Substitutions in a minibinder against a Fulvivirga STAS/SEC14 domain-containing protein

The binder covers a patch of loops and adjoining helices on its target, a STAS/SEC14 domain-containing protein from Fulvivirga. Hydrophobic side chains lie there among many acidic ones, and the 93-residue minibinder meets them with its third and fourth helices.

Target sequence: MRKNKMQTEILYQLEESIIEYDPSVPCIIGRHIGFHMSNEFRQFLDKGLELMVEKMKEHGKVAWVANLHQSDVIIEEDNIWAAEDWTPRALKAGICHTAFVLHEDEYALANMNQEVYQDQIAKNQNEMIIGRFKDEESAKAWLREMLK

Starting binder sequence: SEAEALREILRRTREARAAGREDGSAVEEVERSIELIRENVDDAARRLIDTILAQLERYKDKAERIGNFDPEEALKAVAQIAEHFLRRVEAAQ

Structure prediction before any mutation:
Amino acid sequence: MRKNKMQTEILYQLEESIIEYDPSVPCIIGRHIGFHMSNEFRQFLDKGLELMVEKMKEHGKVAWVANLHQSDVIIEEDNIWAAEDWTPRALKAGICHTAFVLHEDEYALANMNQEVYQDQIAKNQNEMIIGRFKDEESAKAWLREMLK
Amino acid sequence: SEAEALREILRRTREARAAGREDGSAVEEVERSIELIRENVDDAARRLIDTILAQLERYKDKAERIGNFDPEEALKAVAQIAEHFLRRVEAAQ
Repeated sequence: MRKNKMQTEILYQLEESIIEYDPSVPCIIGRHIGFHMSNEFRQFLDKGLELMVEKMKEHGKVAWVANLHQSDVIIEEDNIWAAEDWTPRALKAGICHTAFVLHEDEYALANMNQEVYQDQIAKNQNEMIIGRFKDEESAKAWLREMLK
Repeated sequence: SEAEALREILRRTREARAAGREDGSAVEEVERSIELIRENVDDAARRLIDTILAQLERYKDKAERIGNFDPEEALKAVAQIAEHFLRRVEAAQ
């Protein structure tokens, strides 16, 4: 009988962007790759929330990983929507931790995208607990600790 | 300089948005302006400009594939990227 190392599982795909599940944390990972129109971006986040609600029922805990490392631009209005609409809905569902995976290049669009979101969360006095990381493994290690 | 190029891109983009044209001509005008600026700057500035042009190209490719073109969304993206780069360039001085 092979010992099953916990592996990520792809749950949803929108062109090159994918949503994965890592049961070892547990977390749902939104891997943003390439460009998406506003309706597609919002659909992607809504699907991630739907999947996290399902994992909350299964484990009693789950966190969100926004992997923006290969992301194209997310326009400001969509980041504001994420902070004002999506995030409160996630909090109501008990999803209180978000880890961002960014890029080490300060000019990367990943970093621009997260900065816009972070500014809006600060204005809204949101209770989402946010971590920022340069790689996915560091994000997961942090989330494992936070979810204990 | 990188900052001068980025400020000019922002100025041109804001002017095109203010004109309120709903066809693709505003995007093409801004793209042509950016390409001209690109030809008159050093390699460091050109790298940043190439990132902006690549985003426009990916936007146009996507808009064509799905049959949905929104010039305002494209121009907002250009302005947002240029402003981000400008902040970084100015912070490094």

All structures are computed, and every verdict on binding is a prediction from the modeled interface, not a measurement. Each mutant is made from the parent, the best design so far, and compared with it. Substituted residues always belong to the binder.

1. In helix 3, K62 forms salt bridges with target E15 and E40 and contacts F35. In helix 4, Q80 hydrogen-bonds to the target backbone at I74 and E76. What do K62M and Q80D do together? The pair is predicted to be very harmful, and the starting design remains the parent. The mutant cannot be placed reliably on the target, so its contacts are unknown. Losing a positive charge and adding a negative one plausibly suits this acidic surface poorly.

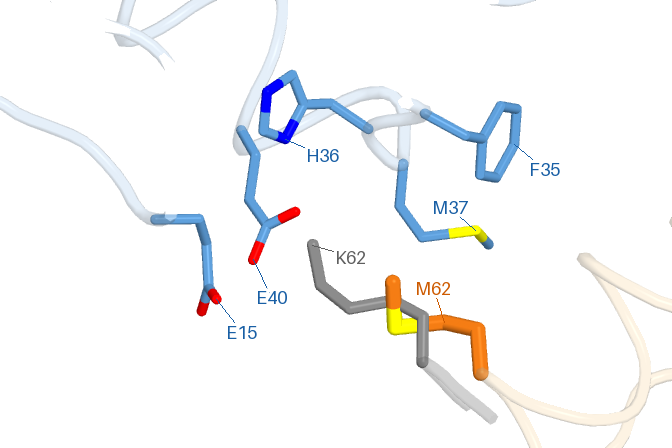
K62M near target E15, F35 and E40, with the old side chain gray, the new one orange and target residues blue. Throughout, dashed lines are the polar contacts of just the one model drawn; the text follows the consensus of the predictions, so the two can differ.

2. H84, in helix 4, rests against target M112 and hydrogen-bonds to the backbone of E106. How does H84W fare? It is predicted to be helpful, and this mutant becomes the parent. The tryptophan lies against target Y107, N111 and M112 and hydrogen-bonds to E115. Its larger ring probably covers more surface while still offering a donor NH.

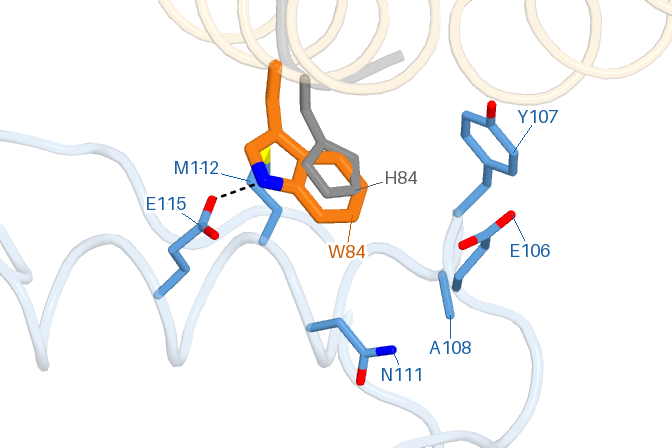
H84W among target Y107, N111, M112 and E115.

3. R88, further along helix 4, has a salt bridge and a backbone hydrogen bond with target E106 and leans on Y107. What follows from R88K? The substitution is predicted to be harmless but brings no gain, so it is not kept. Lysine still touches both target residues, suggesting that either long, positive side chain can serve.

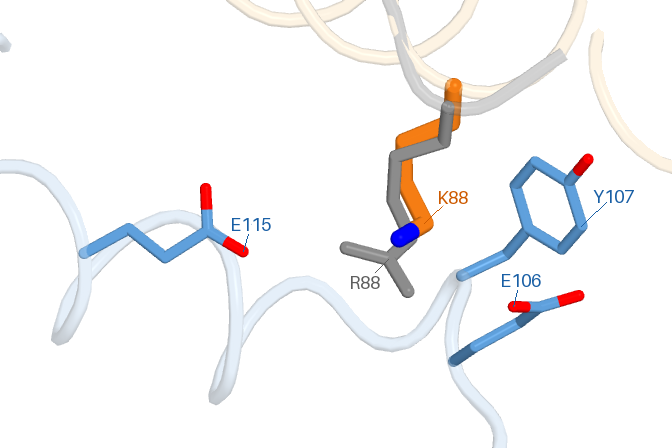
R88K beside target E106, Y107 and E115.

4. W84 spans target Y107, N111 and M112 and bonds to E115. What is the effect of W84M? The prediction is that it is harmful, and tryptophan stays. Methionine reaches only target M112, so a flexible hydrophobic chain seems a poor replacement for the broad ring and its hydrogen bond.

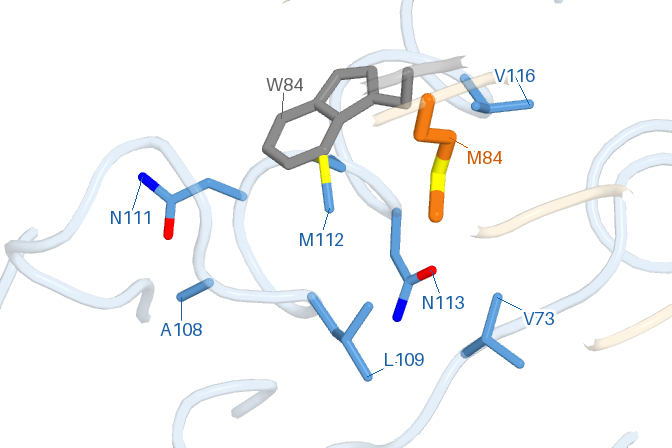
W84M with target A108, L109, N111 and M112.

5. K62 pairs with target E15 and E40, while I66, a turn along helix 3, touches target M37. What happens with K62M and I66W? Together they are predicted to be very harmful and are dropped. Methionine still meets target E15 and F35 but cannot form salt bridges, and tryptophan lies against E15 instead of M37. Binder R65 also loses its bridge to E15. Lost charge pairing is a likely cause, though neither substitution is tested alone.

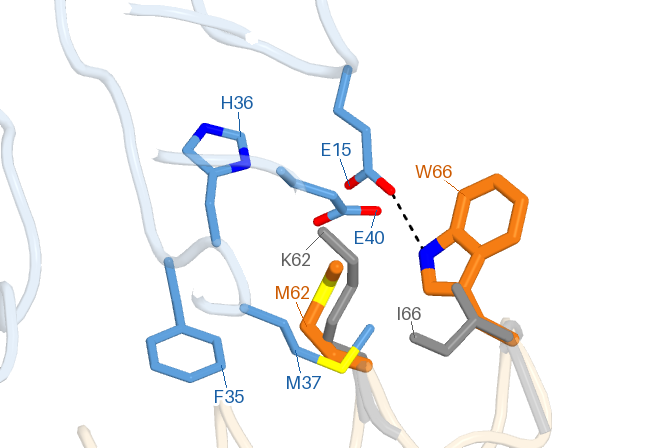
K62M and I66W near target E15, F35, M37 and E40.

6. Q55, in helix 3, contacts target D72 and V73 and hydrogen-bonds to the V73 backbone. How does Q55V compare? It is predicted to be harmless, with no advantage, and the parent stands. Valine only grazes target D72, V73 and L109, which suggests that the glutamine's hydrogen bond adds little on balance.

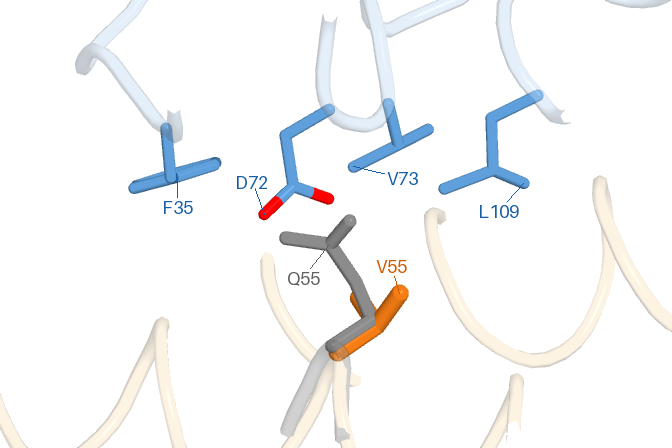
Q55V beside target D72, V73 and L109.

7. Q55 bonds to the backbone of target V73, and Q80 to that of I74 and E76 while touching I75 and M112. What comes of Q55F with Q80G? This mutant is set aside, as the pair is predicted to be harmful. Phenylalanine meets target F35 and V73, but glycine scarcely reaches M112. Removing the side chain at 80 may cost both packing and helix stability, though the phenylalanine could also contribute.

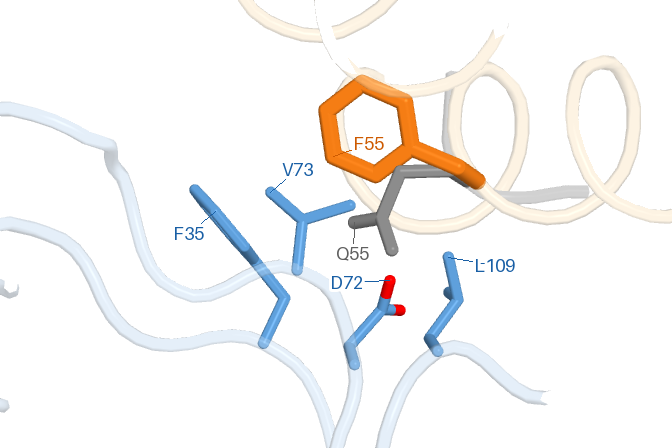
Q55F with target F35, D72, V73 and L109.

8. R47, in helix 3, forms a salt bridge with target D105. What does R47I do? The change is predicted to be harmless, ranking about level with the parent, and is not adopted. Isoleucine makes no lasting target contact, so the bridge appears dispensable.

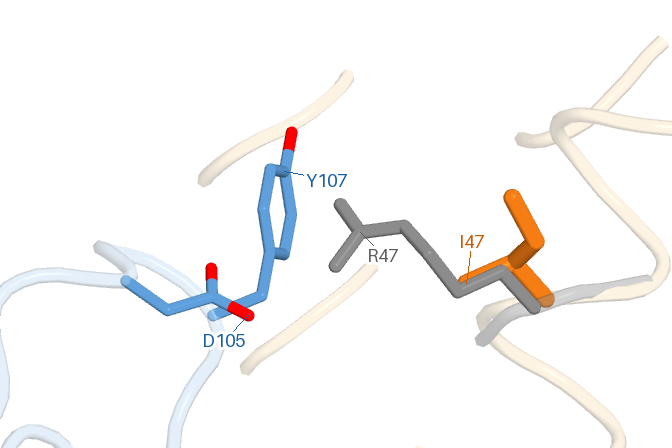
R47I near target D105 and Y107.

9. Q55 and Q80 both hydrogen-bond to the target backbone between V73 and E76. What if they change together, as Q55Y and Q80K? The combination is predicted to be very harmful, and both glutamines stay. Tyrosine contacts target F35 and V73, and lysine forms a salt bridge with E76. That bridge apparently cannot repay the lost backbone bonds and the lost packing against target I75 and M112.

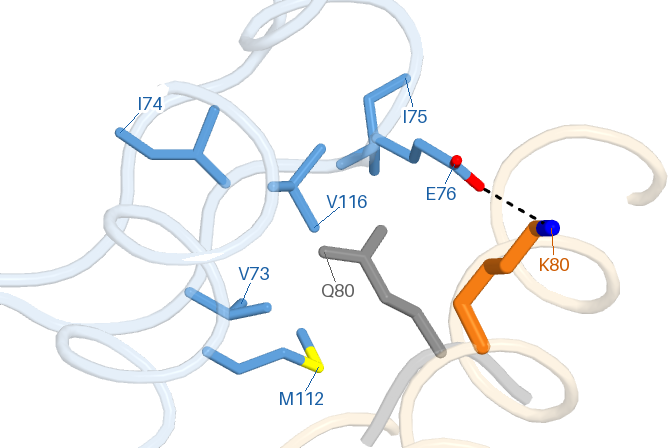
Q80K among target I74, I75, E76 and M112.

10. In helix 3, R58 pairs with target D72, and K62 with target E15 and E40. How do R58M and K62P fare? They are predicted to be very harmful and are discarded. The binder shifts on the target, with methionine against F35 and V73 and proline making no stable contact. The salt bridges of both positions vanish, and proline may also distort the helix because it lacks a backbone NH.

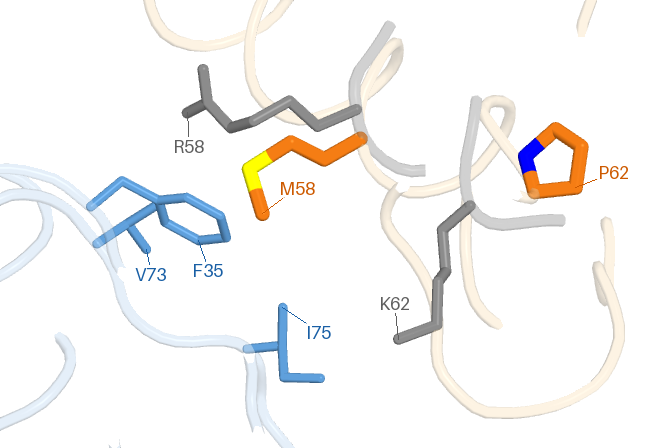
K62P and R58M near target F35, V73 and I75, with the parent overlaid on the mutant's pose.

11. F85, in helix 4, sits against target Y107. What is the result of F85L? Leucine is predicted to be harmful here, so phenylalanine remains. The contact with Y107 persists, while binder R47 loses a bridge that seemed dispensable in mutant 8. The contacts therefore explain little, although an aromatic ring may fit the tyrosine better.

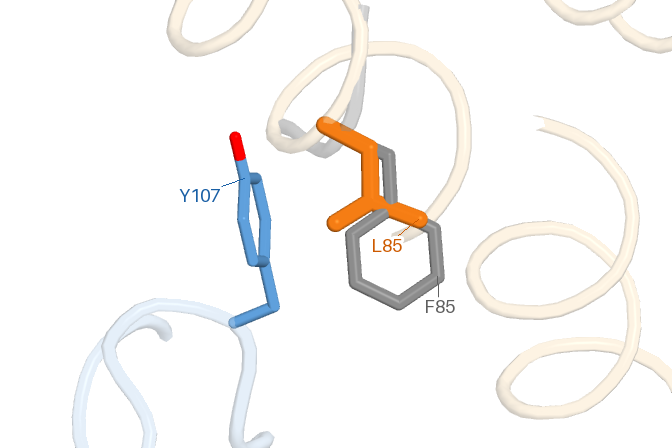
F85L beside target Y107.

12. R88 holds target E106 by charge and by a backbone hydrogen bond, and also touches Y107. How does R88Y turn out? It is predicted to be very harmful and is not kept. Tyrosine retains only the Y107 contact, and binder Q55, A77 and Q80 lose contacts too. Since lysine is tolerated, a positive charge near target E106 probably matters.

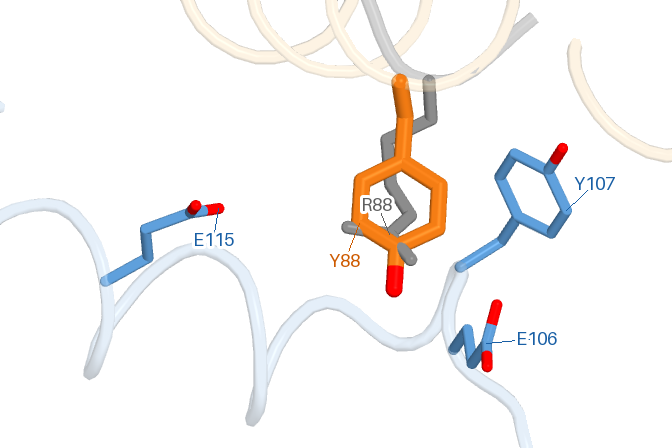
R88Y with target E106, Y107 and E115.

13. R87, in helix 4, has no persistent target contact in the parent. What does R87M change? Predicted binding is about the same, making it harmless, and the parent is retained. Methionine also makes no lasting contact, so this position probably contributes little in this parent.

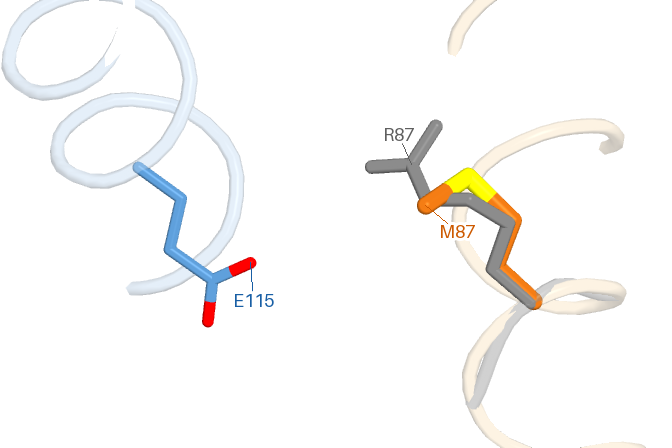
R87M near target E115.

14. K76, in helix 4, forms a salt bridge with target E77, and W84 contacts target Y107, N111, M112 and E115. What follows from K76Y with W84F? The pair is predicted to be very harmful and goes no further. No dependable binding arrangement emerges, so contacts cannot explain the result. Tyrosine lacks the lysine's charge and phenylalanine lacks the tryptophan's NH, and either loss could matter.

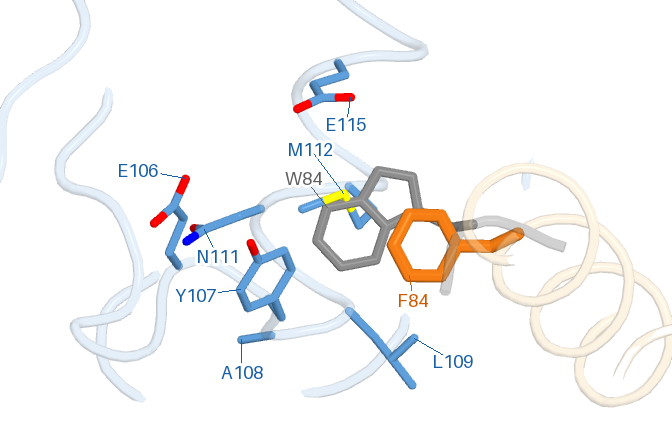
W84F among target Y107, N111, M112 and E115.

15. Q80 bonds to the target backbone at I74 and E76, and R88 pairs with target E106. What do Q80T and R88K do together? They are predicted to be helpful, and both pass into the new parent. Threonine keeps the backbone bond to target E76 and the packing against I75 and M112, and adds V73. Lysine keeps the E106 bridge. Because R88K alone makes little difference, the gain probably comes from threonine, whose small branched side chain can both pack and hydrogen-bond.

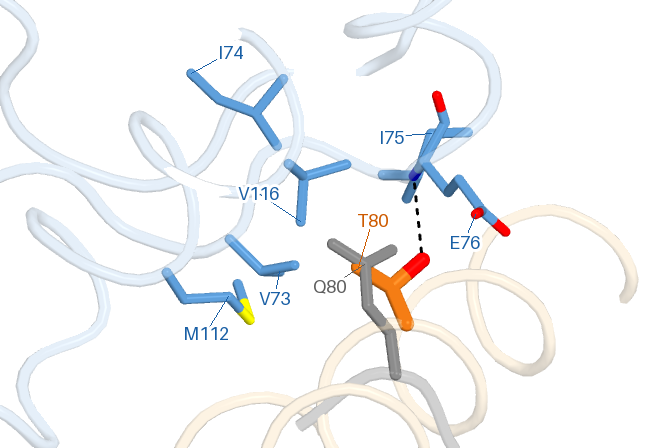
Q80T with target V73, I75, E76 and M112.

16. T80 now nestles among target V73, I75, E76 and M112, and K88 pairs with target E106. How do T80Y and K88I fare? This pair is predicted to be very harmful, leaving the parent in place. Tyrosine additionally reaches target I74 and V116 but gives up the backbone bond, while isoleucine touches only Y107. The lost polar interactions may outweigh the wider contact, consistent with the effect of R88Y.

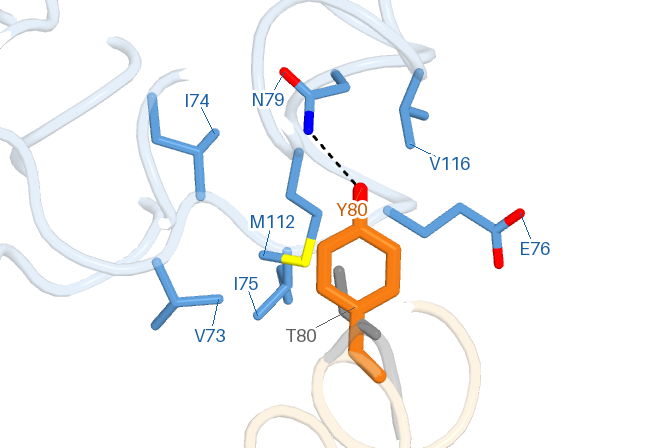
T80Y among target V73, I74, I75, E76, M112 and V116.

17. I66 touches target M37, and E73, in helix 4, contacts target M37 and S38, bonding to the S38 backbone. What comes of I66S with E73Y? The combination is predicted to be helpful, and both substitutions are carried forward. Serine has no stable target contact, but tyrosine spreads over target F35, M37, S38 and I75 and hydrogen-bonds to the H36 backbone. Covering this largely hydrophobic patch while removing a negative charge is a plausible reason, though neither substitution is isolated.

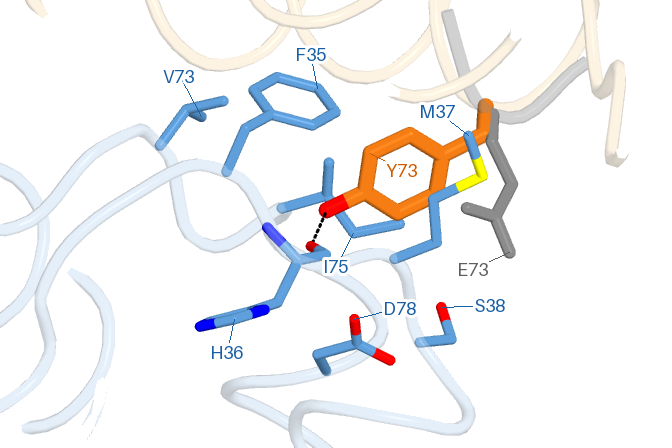
E73Y with target F35, H36, M37, S38 and I75.

18. Y73 covers the patch around target F35 and M37, and W84 contacts target Y107, N111, M112 and E115. What happens with Y73Q and W84I? They are predicted to be very harmful, and the parent is kept. Glutamine hydrogen-bonds to target S38 but misses F35 and H36, while isoleucine meets only M112 and V116. Losing the rings probably costs packing, as W84M suggests for position 84, but their shares cannot be separated.

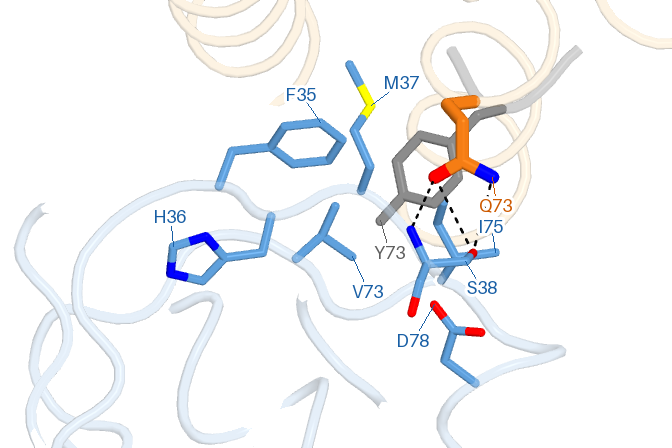
Y73Q with target F35, H36, M37, S38 and I75.

The best design overall is mutant 17, which carries I66S, E73Y, Q80T, H84W and R88K. Its interface is modeled with confidence, and its predicted binding is far better than that of the starting design.

Final binder sequence: SEAEALREILRRTREARAAGREDGSAVEEVERSIELIRENVDDAARRLIDTILAQLERYKDKAERSGNFDPEYALKAVATIAEWFLRKVEAAQ

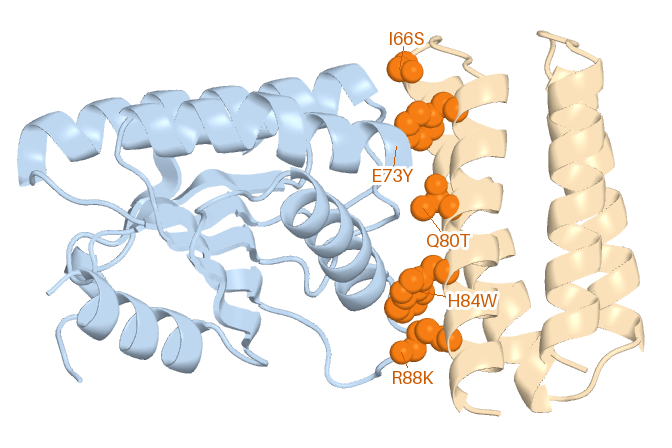
The whole final complex, with the target pale blue, the binder pale orange and side chains that differ from the start as orange spheres.

The predictions favor a binder that lays aromatic rings from helix 4 over the target's hydrophobic side chains. The clearest cases are tryptophan at 84, against target Y107 and M112 and bonded to E115, and phenylalanine at 85, against Y107. With support only from paired substitutions, they also favor tyrosine at 73, over target F35 and M37, and a compact hydrogen-bonding threonine at 80.

Around this core, they favor positive side chains facing the target's acids: lysine or arginine at 88 for E106 and, less certainly, binder K62 for E15 and E40, R58 for D72, and K76 for E77. Binder positions 47, 55 and 87 each tolerate the single hydrophobic substitution tried. The predictions argue against smaller side chains at 84 or 85, neutral ones at 62 or 88, proline within helix 3 and, from double mutants alone, glycine, charged residues or a bulky ring at 80.